Engineer: How does a binder grip a surface where small and greasy side chains lie among charged ones, spread over helix, loop and strand? That is the problem at this site on a GntR family transcriptional regulator/aminotransferase from Pseudomonadota.

The target sequence is: MRDTLELQQGAMLAAAARYFPAATRVTRPAGGYFLWFEFPEQVDSLQVFQMALAQGISLAPGPIFSASQRFKNCARLNYGTPWDERSEQAMAMLGRIIASF

The starting nanobody, numbered sequentially rather than by an antibody scheme, is: EVQLVESGGGVVQPGGSLRLSCAASGFTLSDSLNYWYRQAAGIERELIASIYTSGLTQYVDSVKGRFTISRDNSENTMYLQMNSLRAEDTGLYYCASLDLSGRRSFSLDDTYWGQGTLVTVSS

Structure prediction before any mutation:
Amino acid sequence: MRDTLELQQGAMLAAAARYFPAATRVTRPAGGYFLWFEFPEQVDSLQVFQMALAQGISLAPGPIFSASQRFKNCARLNYGTPWDERSEQAMAMLGRIIASF
Amino acid sequence: EVQLVESGGGVVQPGGSLRLSCAASGFTLSDSLNYWYRQAAGIERELIASIYTSGLTQYVDSVKGRFTISRDNSENTMYLQMNSLRAEDTGLYYCASLDLSGRRSFSLDDTYWGQGTLVTVSS
């Protein structure tokens, strides 16, 4: 279990490094099955969520984690499922959406 | 100051072997996530092998059993041993590293890429 999640986390980090803007910061939690991303300041993660959902991709935009709707350029991505070609394609599509801002 | 330098590419017959090297300077591979990618003409770069800080490895199905990624921490170098090469393995091979420096929070700006080494598999 732990080794599988390490491999899945590494795959998500590799895809992020490939497809997401270089100015993106990533936080790895001490536990759980997600990574926290802080995109360049101009990126509106609620809009990223809406655009991604139209492509069948779900993420948790940052504003839902704050009563004052902070973290407007942040998102949480879950890596708890096996990494496959669809995972890679989803990350590539997210990268294109993020870059459009 | 930061560099990844690939070497070991060349021309080889189908069924042959090559060993690629990726020497790192300016950061520590054992504190990084390390990858090999390849790019055939007209196709997007494909991640083919990974070695993580723990030493765990991961491969795409098309190379599993034929390719082995490894890391020599004392030489700050990673390798890709490629056996049973096929024509479809032809392409530019890139090493890449995401420098974690033991941190929980980091920037994707700390992702470094080599310039690539050409592997040609032809009879």

Analyst: All structures and binding outcomes here come from computation, not measurement. Each variant is made from the best design so far, the template, and compared with it.

Engineer: Would L33T, in CDR1, be preferred over the template?

Analyst: No, the template is predicted to bind better. The binder's Leu33 rests against the target's Leu13. Threonine is shorter and branches near the backbone, but the variant has no reliable modelled placement, so the cause is uncertain.

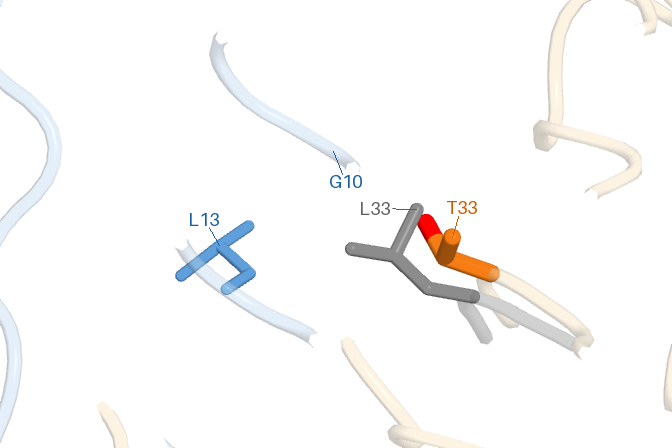
L33T beside target Gly10 and Leu13, with the old side chain gray, the new one orange and target residues blue. Here and below, any dashes link polar atoms that lie close in one sampled model; the description keeps to bonds found in a majority of the models.

Engineer: Does L108S, in CDR3, bind more or less avidly?

Analyst: Far less avidly, by prediction. Binder Leu108 nestles among target Ala16, Ala17, Ala22, Thr24 and Val26, and pairs its backbone with Thr24. The serine variant cannot be placed with confidence. A small hydroxyl side chain probably leaves that largely nonpolar hollow unfilled.

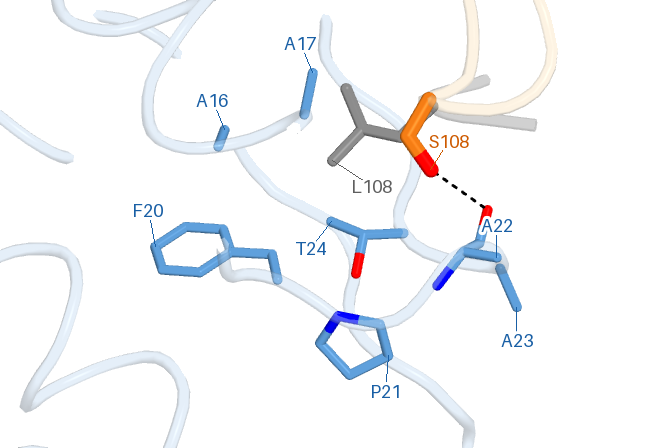
L108S with target Ala16, Ala17 and the stretch from Phe20 to Thr24.

Engineer: Is S105W, in the same loop, an improvement or a regression?

Analyst: A large predicted regression. Binder Ser105 hydrogen-bonds to Arg25 and Thr27 on the target's strand and sits against Thr27. No dependable arrangement emerges for tryptophan, whose broad, rigid ring may be hard to accommodate there.

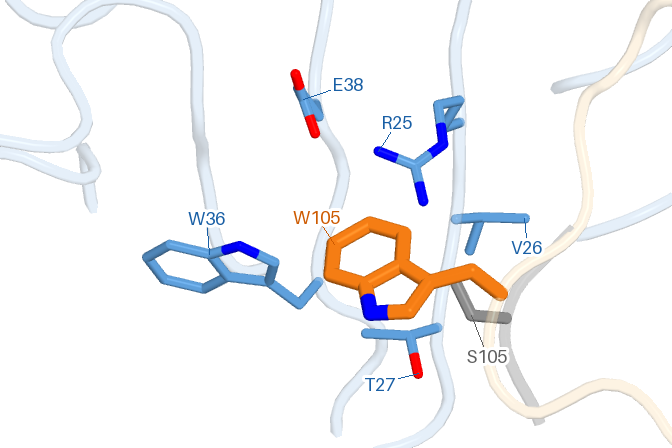
S105W with target Arg25, Val26, Thr27, Trp36 and Glu38.

Engineer: Characterise the outcome of F106N, next door.

Analyst: Severely impaired binding is expected. Binder Phe106 contacts target Leu13, Val26 and Arg28, bridging helix and strand, while its backbone bonds to that of Val26. The variant's position is unresolved, but asparagine plausibly lacks the nonpolar surface to replace the ring.

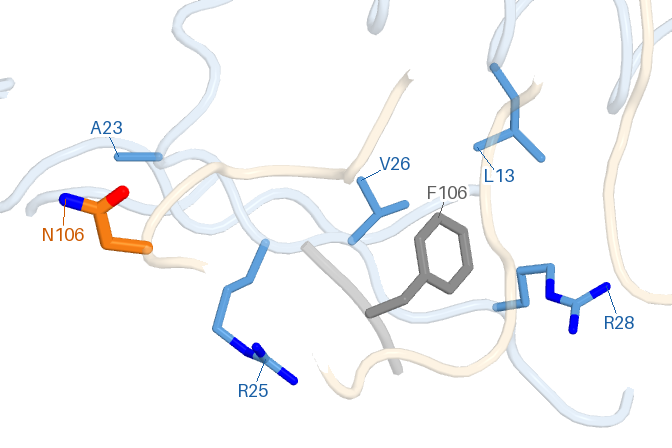
F106N laid onto the template's pose, with target Leu13, Arg25, Val26 and Arg28.

Engineer: Is D109S, further along CDR3, an upgrade?

Analyst: Yes, a predicted upgrade, and it becomes the template. Aspartate and serine both touch target Ala22 and share a backbone hydrogen bond with it. The gains lie elsewhere: binder Arg104 now leans on target Arg28 and Ala30, and binder Leu108 reaches target Phe20. A smaller, uncharged residue may let the loop settle closer.

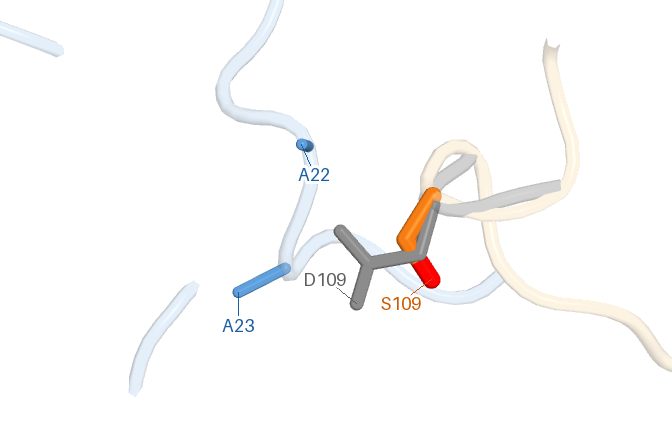
D109S beside target Ala22 and Ala23.

Engineer: With Y52P, in CDR2, does the binder hold on any differently?

Analyst: Yes, its modelled hold weakens. Binder Tyr52 covers Glu6, Leu7 and Gly10 on the target's helix and hydrogen-bonds to the Leu7 backbone. Proline merely grazes Gly10. Binder Glu44 and Arg45 also lose their bonds to target Arg18, and binder Leu56 leaves target Asp3, suggesting that losing the ring disturbs the wider fit.

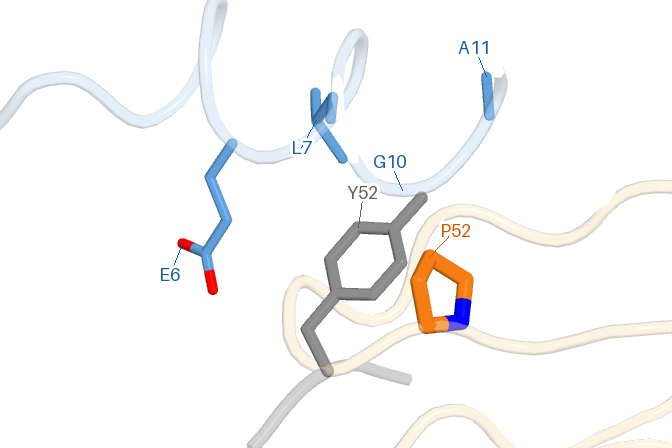
Y52P with target Glu6, Leu7, Gly10 and Ala11.

Engineer: Would S105R be preferred over the template?

Analyst: No; neither is predicted to bind better, so serine stays. Arginine trades the hydrogen bonds to target Arg25 and Thr27 for a salt bridge with target Glu38, while bringing its positive charge near Arg25. The benefit and costs may cancel.

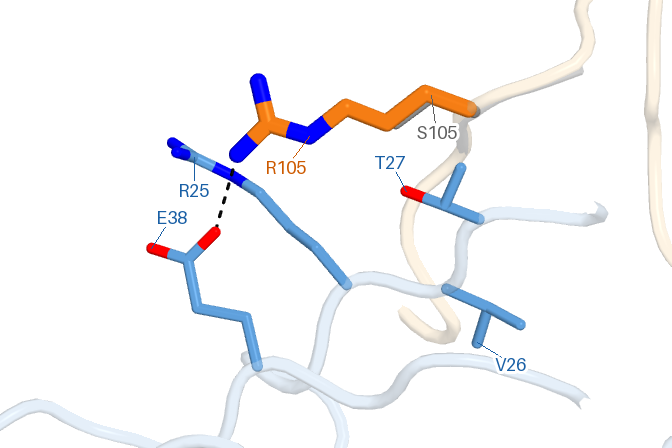
S105R with target Arg25, Val26, Thr27 and Glu38.

Engineer: Does R103Y, in CDR3, bind less or more avidly?

Analyst: Much less avidly, as computed. Either residue uses its backbone to hydrogen-bond to target Arg28, and the only contact lost is binder Arg104 resting on that same arginine. The contacts do not explain so large a drop.

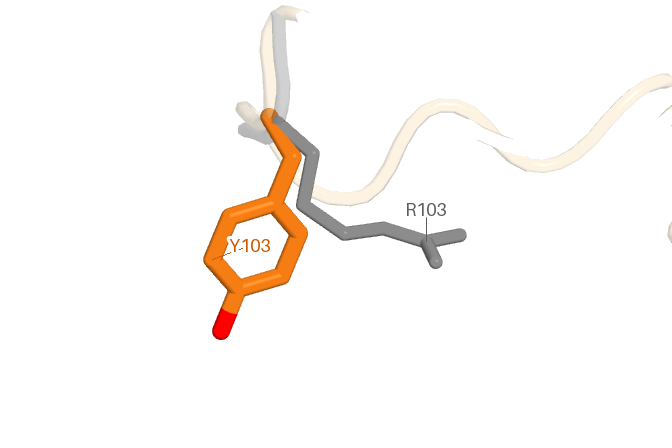
R103Y, with no target residue near enough to be drawn.

Engineer: Is L33F an improvement or a regression?

Analyst: Neither; its predicted binding is on par, and the template stands. Phenylalanine keeps leucine's contact with target Leu13 and adds Gly10, while binder Arg104 stops resting on target Arg28. There seems to be room for a ring, with no net reward.

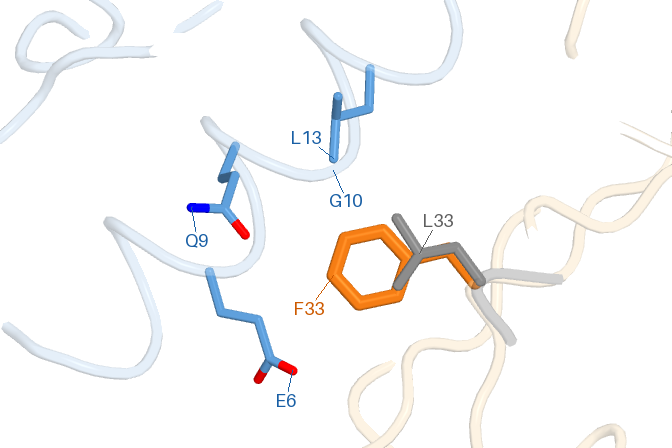
L33F with target Glu6, Gln9, Gly10 and Leu13.

Engineer: Characterise the outcome of F106M.

Analyst: Impaired binding, by prediction. Methionine preserves the backbone bond to target Val26 and still touches Val26 and Arg28, but misses Leu13. Binder Leu100 gains contact with target Arg28, while binder Arg104 and Leu108 lose their packing against Arg28 and Val26 respectively. A flexible nonpolar chain apparently does only part of the ring's job.

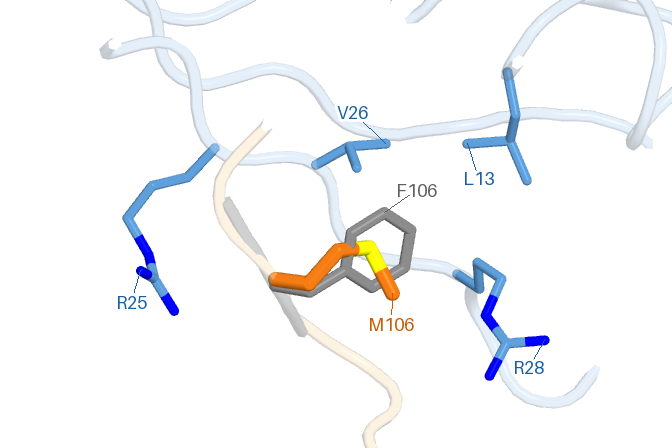
F106M with target Leu13, Arg25, Val26 and Arg28.

Engineer: Is Y52W an upgrade?

Analyst: No, a predicted downgrade. Tryptophan covers target Glu6, Leu7 and Gly10 as tyrosine does and adds Gln9, but lacks the hydrogen bond to the Leu7 backbone. At target Arg18, binder Arg45 gains packing while binder Glu44 loses its salt bridge. Binder Arg104 also eases off target Arg28. Taken with proline, this suggests that tyrosine's size and shape suit this part of the helix.

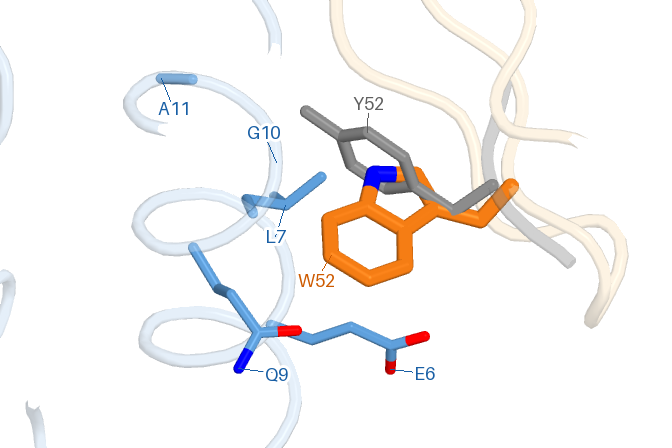
Y52W with target Glu6, Leu7, Gln9, Gly10 and Ala11.

Engineer: If we swap in F106E, does the hold change?

Analyst: Yes, the binder is expected to lose much of its hold. The ring lying against target Leu13, Val26 and Arg28 gives way to a carboxylate, and no trustworthy pose results. Burying a charge beside leucine and valine is probably costly.

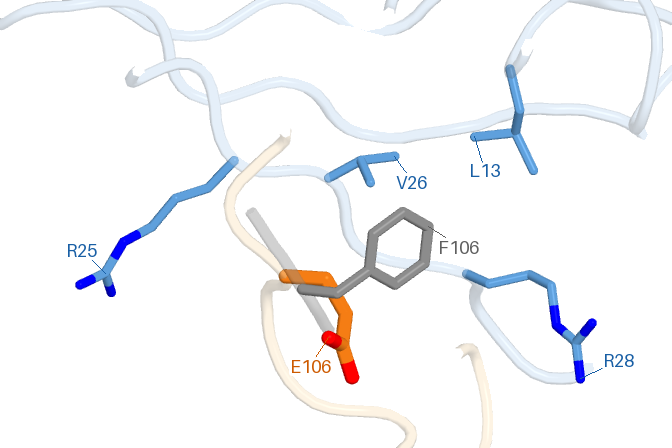
F106E with target Leu13, Arg25, Val26 and Arg28.

Engineer: Would L33N be preferred for engaging the target?

Analyst: Yes, it is predicted to bind better, and it joins D109S in the template. Where leucine presses on target Leu13, asparagine only brushes Gly10 and Leu13. Binder Tyr35 loses its hydrogen bond to the target's Gly10 backbone, and binder Tyr52 loses both its contact with target Glu6 and its bond to the Leu7 backbone. These losses leave the gain unexplained. Polarity alone is no answer either, since threonine fares worse here.

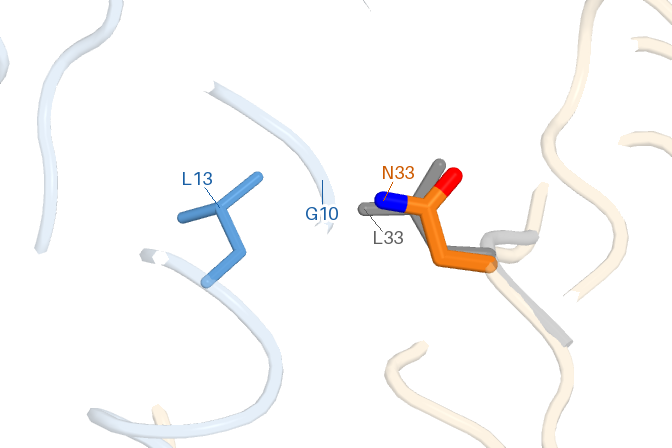
L33N beside target Gly10 and Leu13.

Engineer: Does S105E bind more or less avidly than this template?

Analyst: About equally avidly, as modelled, so serine remains. Glutamate lies against target Arg25 and forms a salt bridge with it, in place of serine's hydrogen bonds to Arg25 and Thr27. As with arginine, a flexible side chain seems to exchange one polar arrangement for another of similar worth.

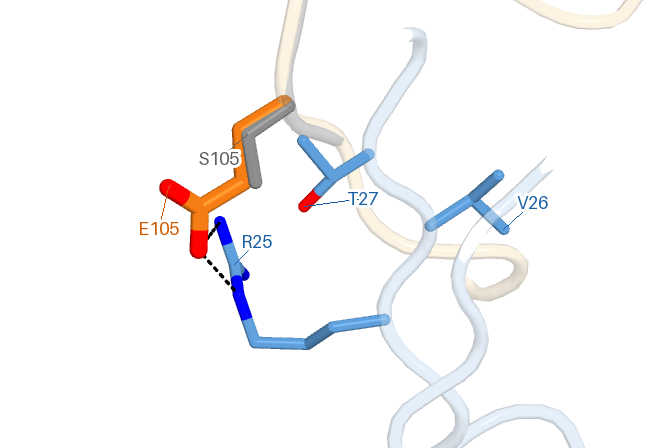
S105E with target Arg25, Val26 and Thr27.

Engineer: With Asn33 now in the binder, is F106E an improvement or a regression?

Analyst: Again a large predicted regression. This time glutamate has a modelled position, keeping the backbone bond to target Val26 and forming a salt bridge with Arg28, but the ring's packing is gone. Binder Ser105 loses its bond to target Thr27, and binder Leu108 parts from Val26. Binder Tyr35 regains its bond to target Gly10, and binder Leu100 meets Arg28. Even with these gains, a charge pair appears a poor substitute for nonpolar burial.

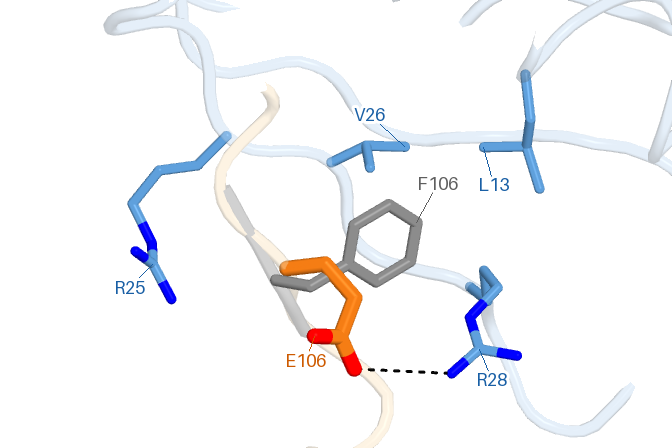
F106E among target Leu13, Arg25, Val26 and Arg28.

Engineer: Characterise the outcome of D110N, in CDR3.

Analyst: Improved binding is predicted, and the replacement is kept. Neither aspartate nor asparagine makes a lasting contact with the target, although binder Ser105 now settles against target Thr27. Removing the charge with little change in size may act indirectly, perhaps through the loop's conformation.

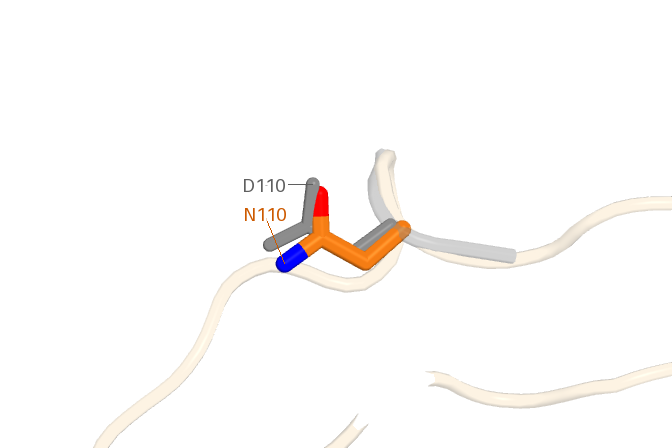
D110N, with no target residue near enough to be drawn.

Engineer: Which design ranks highest overall?

Analyst: The one carrying L33N, D109S and D110N. Its predicted binding is far better than the starting design's, and its interface is modelled with confidence.

Its sequence is: EVQLVESGGGVVQPGGSLRLSCAASGFTLSDSNNYWYRQAAGIERELIASIYTSGLTQYVDSVKGRFTISRDNSENTMYLQMNSLRAEDTGLYYCASLDLSGRRSFSLSNTYWGQGTLVTVSS

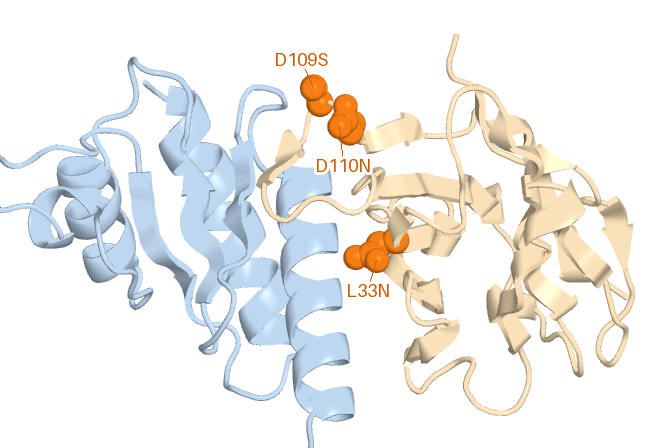
The whole final complex, with the target pale blue, the binder pale orange and the side chains changed by L33N, D109S and D110N as orange spheres.

Engineer: What does this target want from a binder?

Analyst: The predictions favor a CDR3 whose backbone hydrogen-bonds along target Ala22, Thr24, Val26 and Arg28, anchored by nonpolar side chains. Binder Phe106 supplies a ring reaching target Leu13, and binder Leu108 fills the alanine-rich hollow. Between the anchors' neighbors on the strand side, binder position 105 accepts serine or a flexible residue of either charge. Binder Tyr52 and Leu56 cover the helix around target Leu7, while framework residues Glu44 and Arg45 engage target Arg18.

Within the binder, the predictions also favor neutral Ser109 and Asn110 over aspartates, along with Asn33 and Arg103, though the contacts explain these preferences poorly. They count against polar or charged replacements at the anchors, and even methionine at 106. They likewise disfavor tryptophan at 105, tyrosine at 103, threonine at 33, and proline or tryptophan at 52.